# Nanobody design review: bacterial ribonuclease P protein component

Target, the protein component of bacterial ribonuclease P: MVSLGGFNTLKLHKEFQYVYKKGKNQHTASVVLFYLPQDGIRKVGFTATKKLGNAVKRNRAKRRMRACFCEFSPDLKDGIYIFVAKIALFDTSHENFKNDFKKVLYRAKTIA

Starting nanobody, numbered sequentially along the chain: DVQLVESGGGLVQAGGSLRLSCAASGFSVSDYDMYWGRQAPGKGREWVSGIVGVDGATAYAKSVKGRFTISRDNAKNTLYLQMNNLKPEDTALYYCAREENYTSDNDYWGQGTQVTVSS

Here is the predicted structure of the unmutated complex.
Amino acid sequence: MVSLGGFNTLKLHKEFQYVYKKGKNQHTASVVLFYLPQDGIRKVGFTATKKLGNAVKRNRAKRRMRACFCEFSPDLKDGIYIFVAKIALFDTSHENFKNDFKKVLYRAKTIA
Amino acid sequence: DVQLVESGGGLVQAGGSLRLSCAASGFSVSDYDMYWGRQAPGKGREWVSGIVGVDGATAYAKSVKGRFTISRDNAKNTLYLQMNNLKPEDTALYYCAREENYTSDNDYWGQGTQVTVSS
């Protein structure tokens, strides 16, 4: 069992596909959030597709999103969160990325 | 059918300006995130600039920030790239793309328009 900021991490492809299909998305220049509200469930996933680059770049993008998620996780509602990196992430400062991250959380009404 | 047609490329002197256009059909440019990319001879594809569909927020690669401006005209369903203070290293085939639902590697993109910057 892997936990991140009080959330269990998504592991299975079908879990990601379900949230992509049923959840609502919010997007900014550097990051996208898919959110599916679900009481009693606290799950999070992070994705970076191959169009962003090689495995090193994709893992770097995921690390940035994980770090930022931990700053907000204490204030989040229950549900399933998937964060998707956009290519602009690599040219986005820490502060601006954090602002985009907060923006998708706010727009999805996920702050408790 | 989704279609993207770039135009406005050409030969220009260093320090000069060009404005690229991307005429979109089959979808509304305001419904999708879109971007410009470029490919120089013998090099991989490079992301240049993007615009967020829902709110029009823009982002730029460090190499072009301050010199290039992405914009769109929703009534004409057209994406633009204003390129100022062009440098020889900006020489490339420039293409526009529609970012597909963020979970796919299969973006739609056009044939491109050639920009050549002479010194």

Every structure here, and every gain, loss or neutral effect, is computed rather than measured.

## Step 1: E99I and Y102M

In the predictions, E99I with Y102M appears to impair binding severely relative to the starting design, which remains the template. In CDR3, E99 forms salt bridges with target K51 and K86, while Y102 hydrogen-bonds to target H27 and rests on the strand residues H27, V32, F34 and V84. The variant has no reliable pose. Losing either the charge or the aromatic ring could be costly, and this step cannot separate the two.

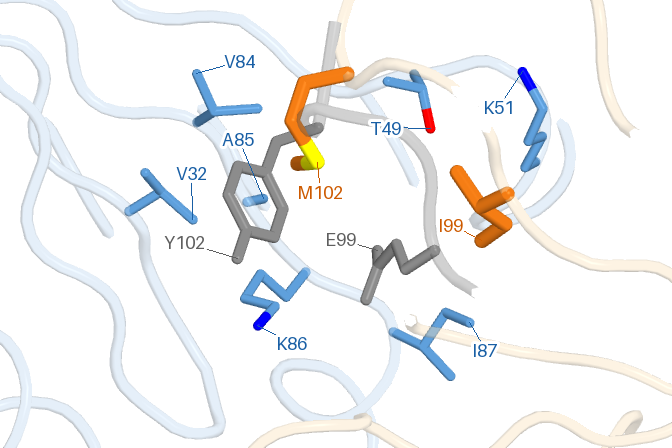
E99I and Y102M near target V32, K51, V84 and K86, with old side chains gray, new ones orange and target residues blue. Only one of the repeated predictions is pictured each time, with dashes for its possible hydrogen bonds; only those that persist from model to model count as bonds in the text.

## Step 2: D33N

The computed annotation for D33N is strongly affinity-reducing. In the template, this CDR1 aspartate hydrogen-bonds to target H27 and pairs with target K86. Asparagine keeps nearly the same shape and can still form hydrogen bonds, yet the variant cannot be placed with confidence. That points to the negative charge as the feature that matters.

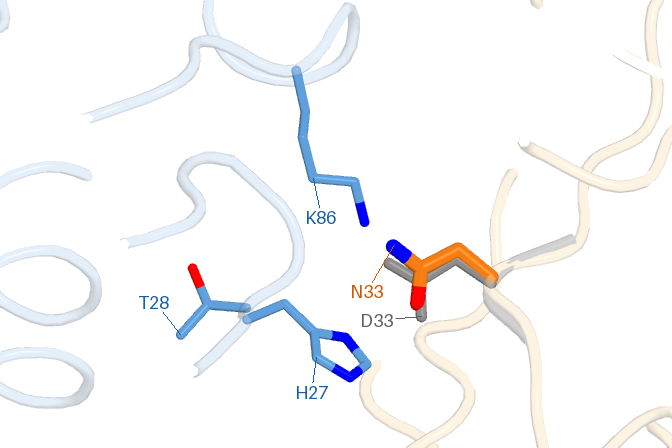
D33N laid onto the template's pose, beside target H27, T28 and K86.

## Step 3: D107F

D107F is modelled as a probable impairment. The CDR3 aspartate's salt bridge to target K51 gives way to a phenyl ring lying against that lysine. Elsewhere, binder Y35 gains contact with target I87 and binder W47 with target D91, but binder D105 loses hydrogen bonds to target T49 and the K51 backbone. The new contacts apparently do not repay the polar ones lost, and the template is unchanged.

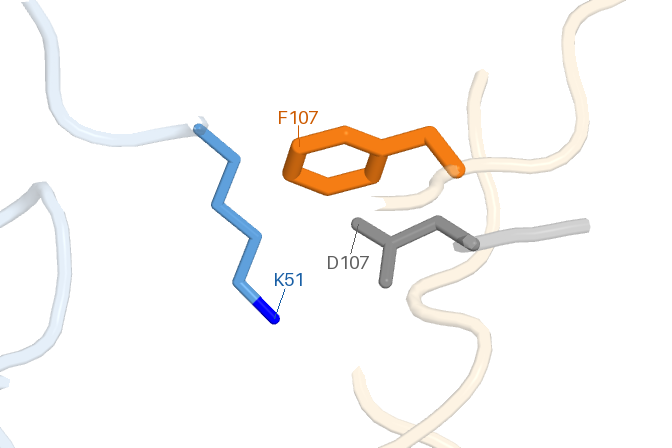
D107F beside target K51.

## Step 4: D33T

With D33T, the binder is predicted to bind far more weakly than the template. No dependable pose emerges. Threonine is neutral and branches close to the backbone, so it cannot replace the salt bridge to target K86 and may be poorly placed for target H27. Together with D33N, this suggests that polarity alone is not enough here.

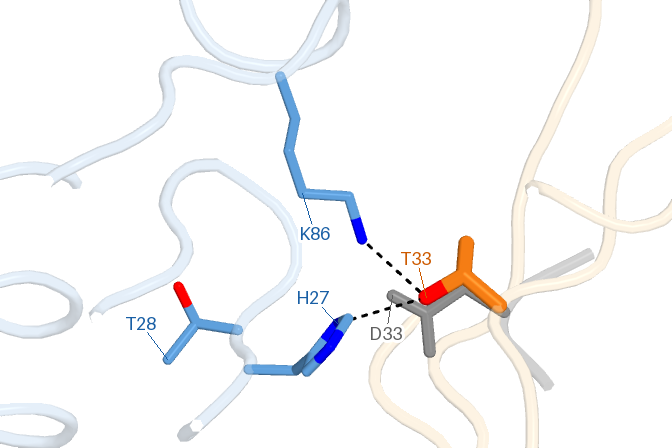
D33T with target H27, T28 and K86.

## Step 5: T103I

T103I appears to have essentially no effect on predicted binding. This CDR3 residue leans on Y20, in a target helix, both before and after the mutation. Threonine and isoleucine are both beta-branched, and the contact seems neither to need the hydroxyl nor to profit from extra hydrocarbon. The template keeps T103.

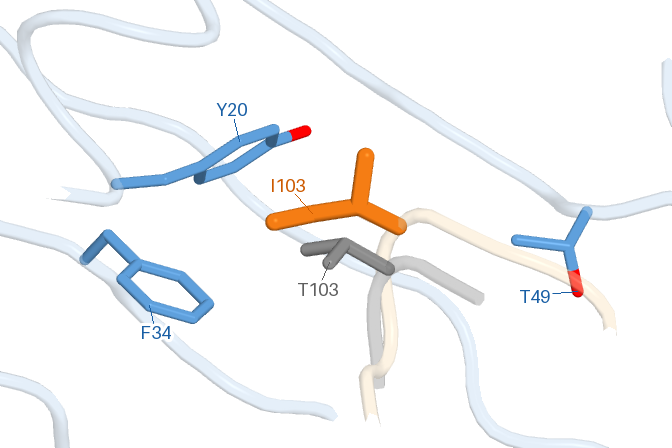
T103I near target Y20, F34 and T49.

## Step 6: V52L and D105T

The predicted annotation for V52L with D105T is strongly affinity-reducing. In the template, V52 of CDR2 fits against target H27, T28 and A29. D105 of CDR3 hydrogen-bonds to target T49 and the backbone of K50 and K51. The variant's pose is too uncertain to interpret. Leucine may crowd the first site, or threonine may fail to supply the bonds at the second, but neither mutation is isolated.

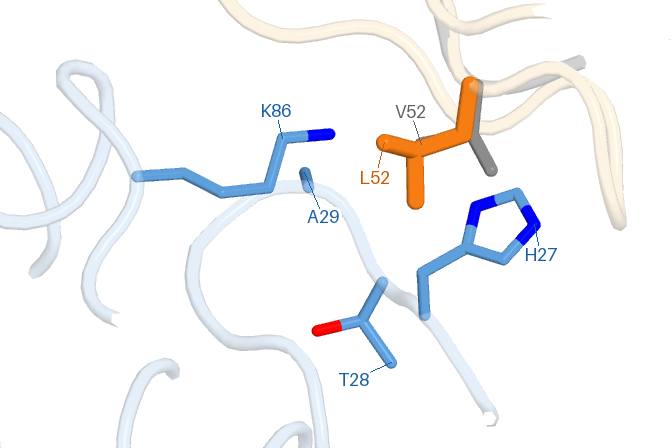
V52L laid onto the template's pose, near target H27, T28, A29 and K86.

## Step 7: V52I

V52I is computed to be a probable impairment, and a large one. Isoleucine still meets target T28 and A29 but loses valine's contact with H27, and binder D105 loses its hydrogen bond to target T49. Since the mutation adds only one carbon, the likely explanation is a tight site where extra bulk disturbs how the binder sits.

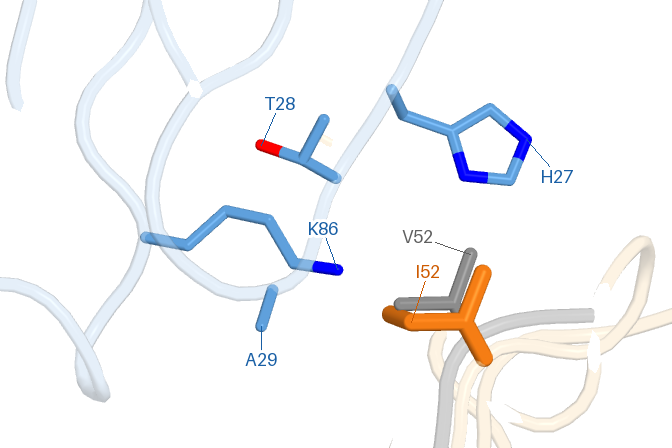
V52I against target H27, T28 and A29, with K86 also drawn.

## Step 8: N101S and D107W

With N101S and D107W, the binder is expected to bind more strongly than the template, and this variant becomes the new template. In CDR3, N101 has no stable target contact, whereas S101 hydrogen-bonds through its backbone to target K51. W107 gives up the salt bridge to that lysine, but lies against it and hydrogen-bonds to its backbone.

Binder Y35 also gains a hydrogen bond to target K86 and contact with I87, and binder W47 gains a hydrogen bond to target D91. In exchange, binder V52 leaves target T28, and binder D105 loses its bonds to target T49 and the K51 backbone. Tryptophan has a ring NH that the phenylalanine of step 3 lacks, which could explain their different outcomes, although N101S may contribute too.

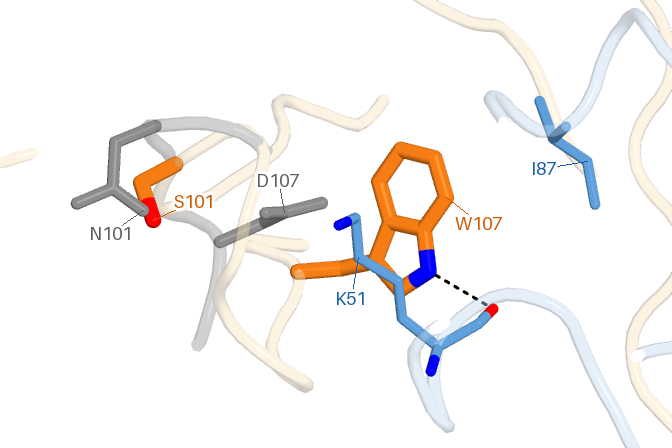
N101S and D107W with target K51 and I87.

## Step 9: D105S and N106Q

D105S with N106Q appears to impair modelled binding. Binder D105 rests on target K50 and hydrogen-bonds to its backbone, while the shorter serine only grazes T49, K50 and K51. Binder residue 106 hardly reaches target K51 in either form. The contacts make D105S the likelier cause, though it is not tested alone.

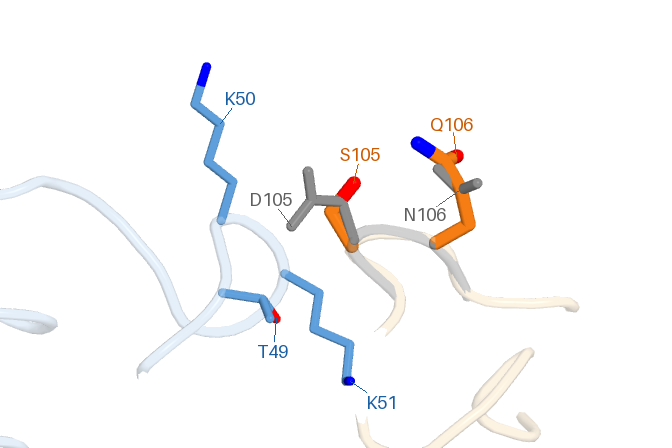
D105S and N106Q near target T49, K50 and K51.

## Step 10: S104P and D105F

The computed annotation for S104P with D105F is affinity-reducing. Binder S104 makes backbone hydrogen bonds to target T49 and K51. Proline, which has no backbone NH and restricts loop shape, instead lies on target F34 and V84. Binder F105 trades the aspartate's hold on target K50 for contact with T49 and a backbone bond to K51.

The pose shifts, and binder E99 and S101 both lose their links to target K51. The added hydrophobic contact seems insufficient to offset this disruption of CDR3.

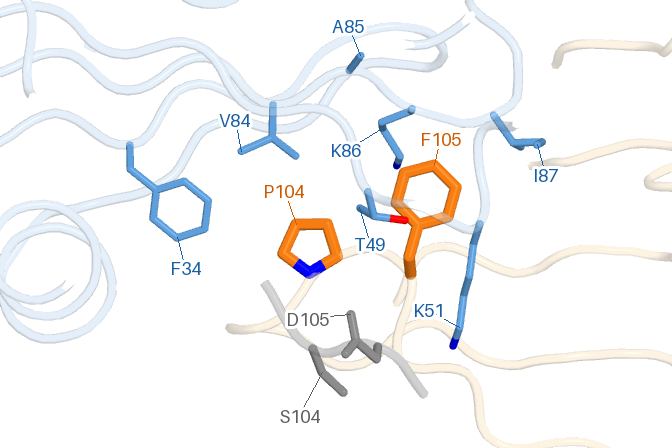
S104P and D105F near target F34, T49, K51 and V84, with the template laid onto the new pose.

## Step 11: D105Y

For D105Y, the prediction is a probable large impairment. Tyrosine spreads over target T49, K50 and K51 and makes a backbone hydrogen bond to K51, but the aspartate's bond to the K50 backbone is gone. Binder E99 loses its salt bridge to target K51, and binder K62 its backbone bond to target D91. As in step 10, a ring at 105 coincides with E99 leaving that lysine, suggesting that bulk here upsets the neighbouring polar contacts.

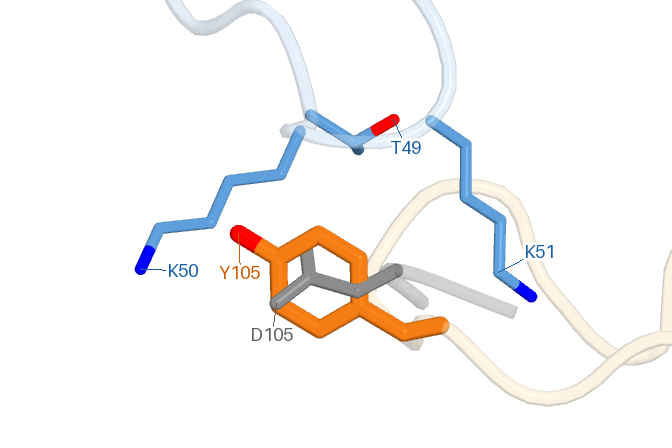
D105Y beside target T49, K50 and K51.

## Step 12: Y35I

With Y35I, the binder is computed to bind far more weakly than the template. This CDR1 tyrosine hydrogen-bonds to target K86 and lies against target I87, and the variant yields no trustworthy pose. Isoleucine is hydrophobic but probably lacks the reach for this site, and it has no hydroxyl to offer the lysine.

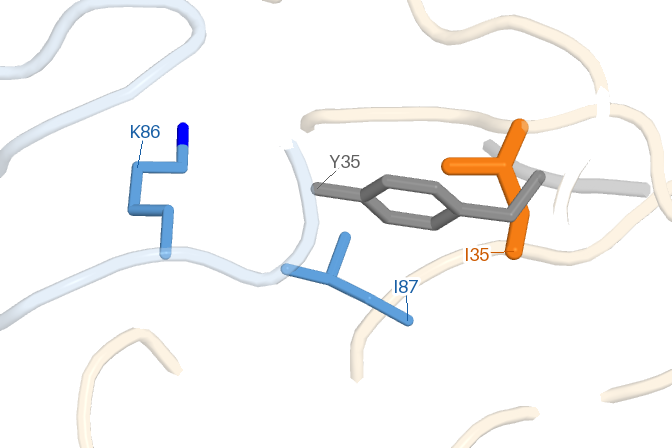
Y35I with target K86 and I87.

## Step 13: N106F

N106F appears to leave predicted binding about where it is. Both side chains make only glancing contact with target K51. A large change in chemistry probably matters little because this CDR3 position sits at the margin of the interface. The template keeps N106.

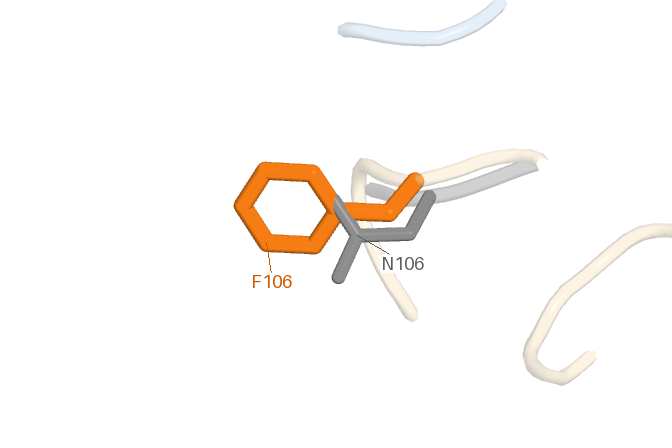
N106F, with no target residue close enough to be drawn.

## Step 14: V54H

The predicted annotation for V54H is affinity-enhancing, and the mutation joins the template. By this stage the CDR2 valine only brushes target H27, and histidine brushes both H27 and target R107. A more polar side chain may suit this edge of the site, but such faint contacts do not explain the gain.

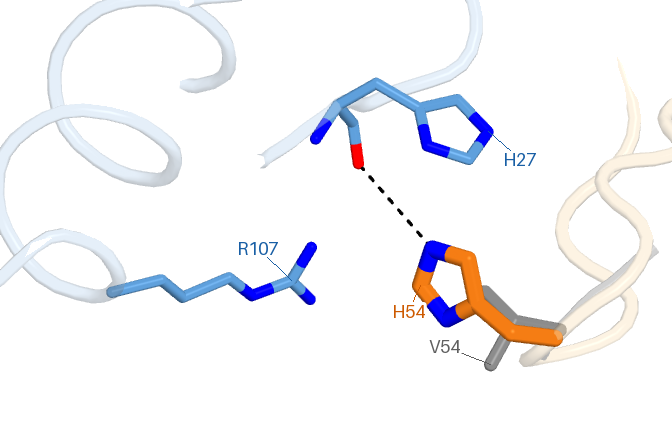
V54H near target H27 and R107.

## Step 15: S101Y

S101Y is modelled as a probable severe impairment. Serine's backbone hydrogen bond to target K51 disappears, and the tyrosine scarcely reaches target H27 and F34. That lysine also loses its salt bridge with binder E99 and its bond to the backbone of binder Y102. Binder D105 gains hydrogen bonds to target T49 and K51, evidently without compensating. A small residue at 101 probably lets CDR3 close around the lysine.

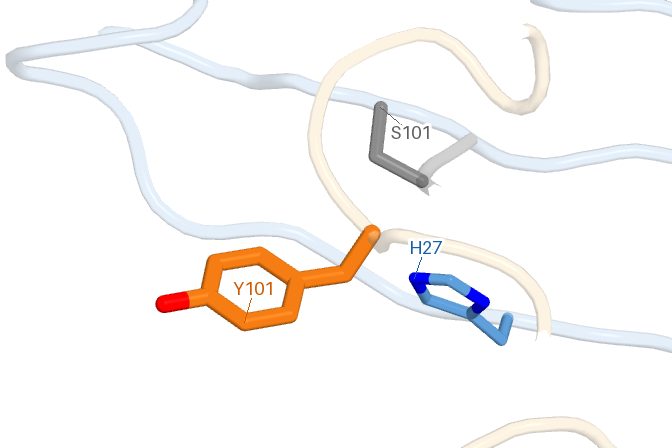
S101Y with target H27.

## Step 16: N106S and W107D

With N106S and W107D, the binder is predicted to bind much more weakly than the template. Binder D107 recovers its salt bridge to target K51 at the cost of tryptophan's packing and hydrogen bond, while S106 has no lasting contact. Binder Y35 loses target K86 and I87, and binder W47 loses its hydrogen bond to target D91, reversing gains from step 8. Because position 106 tolerates phenylalanine, losing tryptophan is the likelier cause, although an effect of serine is not excluded.

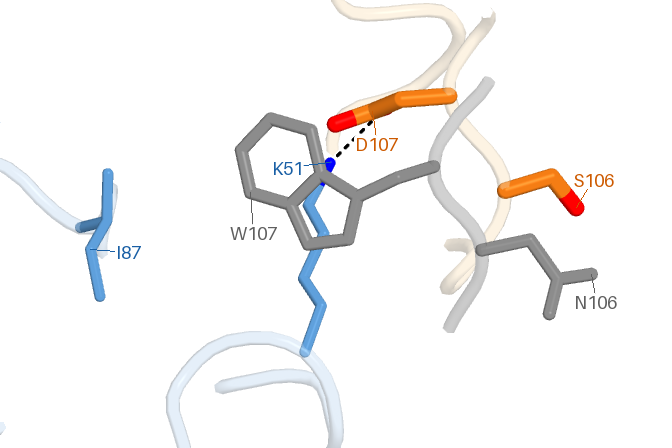
N106S and W107D near target K51 and I87.

## Step 17: E99S

E99S appears to impair computed binding sharply. Serine still touches target K51 but cannot form glutamate's salt bridges to K51 and K86. Binder D33 also loses its hydrogen bond to target H27, binder V52 its contact with H27, and binder Y35 its bond to target K86. A new hydrogen bond from binder H54 to target H27 does not rescue the variant. This single mutation supports the view that an acid between the two lysines helps seat all three CDRs.

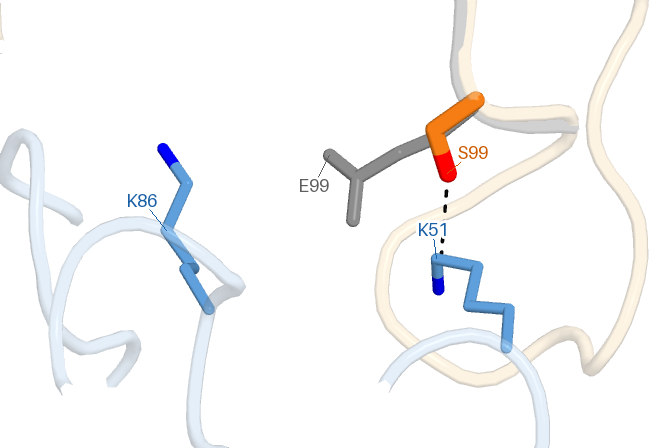
E99S with target K51 and K86.

## Step 18: S104Y and D105S

The modelled annotation for S104Y with D105S is strongly affinity-reducing. Binder Y104 exchanges serine's backbone bonds to target T49 and K51 for a hydrogen bond to H27 and contact with H27, V32, F34 and V84. This is largely the surface that binder Y102 covers in the template. Binder S105 makes a backbone bond to target K51 in place of the aspartate's contacts with K50, while binder E99 and S101 both let go of K51. The loop may be rearranging at the expense of its polar anchors, and either mutation could be responsible.

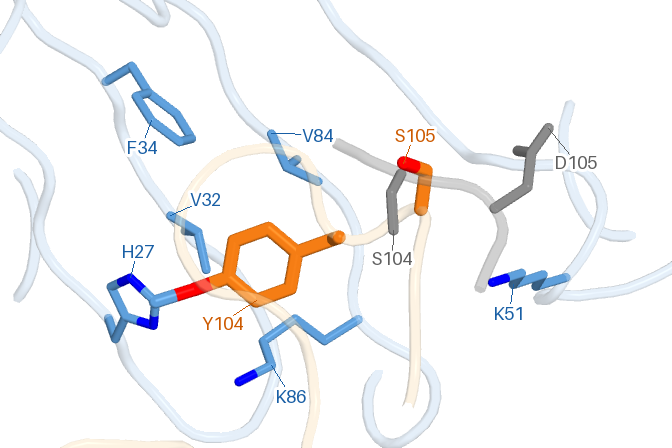
S104Y and D105S near target H27, V32, F34, K51 and V84, with the template laid onto the new pose.

## Step 19: Y102V

For Y102V, the prediction is a probable improvement, and the mutation is carried forward. Tyrosine lies across target N25, H27, V32 and F34 and hydrogen-bonds to H27. Valine settles on target V32 and V84 and keeps the backbone hydrogen bond to K51. Binder V52 regains target T28, while binder K62 loses its backbone bond to target D91. A compact aliphatic group may fit the two target valines better than the ring does. The ring is thus dispensable in this template, which, with step 17, casts suspicion on E99I in step 1 without clearing Y102M.

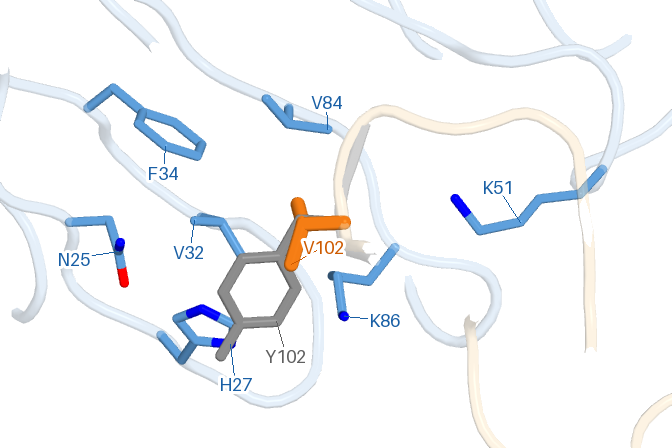
Y102V among target N25, H27, V32, F34, K51 and V84.

## What the predictions favor

The best design in the series carries V54H, N101S, Y102V and D107W, and its predicted binding ranks far above that of the starting design.

Final nanobody: DVQLVESGGGLVQAGGSLRLSCAASGFSVSDYDMYWGRQAPGKGREWVSGIVGHDGATAYAKSVKGRFTISRDNAKNTLYLQMNNLKPEDTALYYCAREESVTSDNWYWGQGTQVTVSS

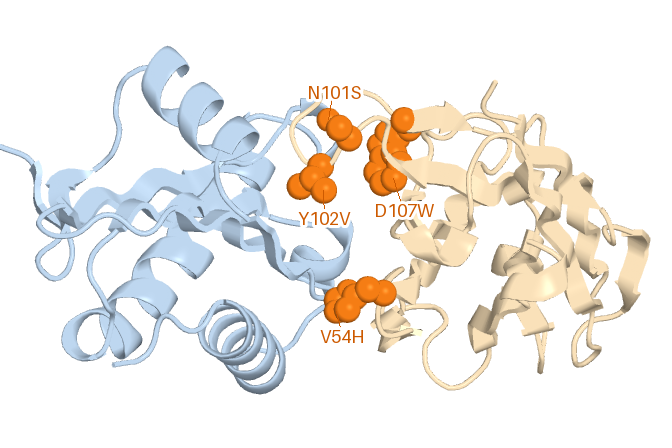
The whole final complex, with the target pale blue, the binder pale orange and the side chains that differ from the start as orange spheres.

The final interface is modelled with confidence and centres on target K51 and K86. The predictions favor acids at binder positions 33 and 99, with D33 pairing with K86 and E99 bridging both lysines. They also favor binder D105 against target K50, since every variant that replaces it ranks lower. Around target K51, the preferred combination is a small S101 and a W107 that both packs and donates a hydrogen bond. Binder S104 adds backbone bonds, although it is never varied alone.

Against the target's strands and adjoining loop, the predictions favor compact valines at binder positions 52 and 102. Binder Y35 is preferred over isoleucine against target I87, and H54 helps for reasons that remain unclear. Binder T103 tolerates isoleucine and N106 tolerates phenylalanine, without benefit. Three other binder contacts go untested: W47 on target I87, A88 and D91, D55 with target R107, and K62 on target D91.

The changes to avoid, on these predictions, are neutralizing binder D33 or E99, enlarging V52, and placing aromatic rings at 101 or 105. Extra packing does not pay in any variant where it comes with the loss of the salt bridge between binder E99 and target K51.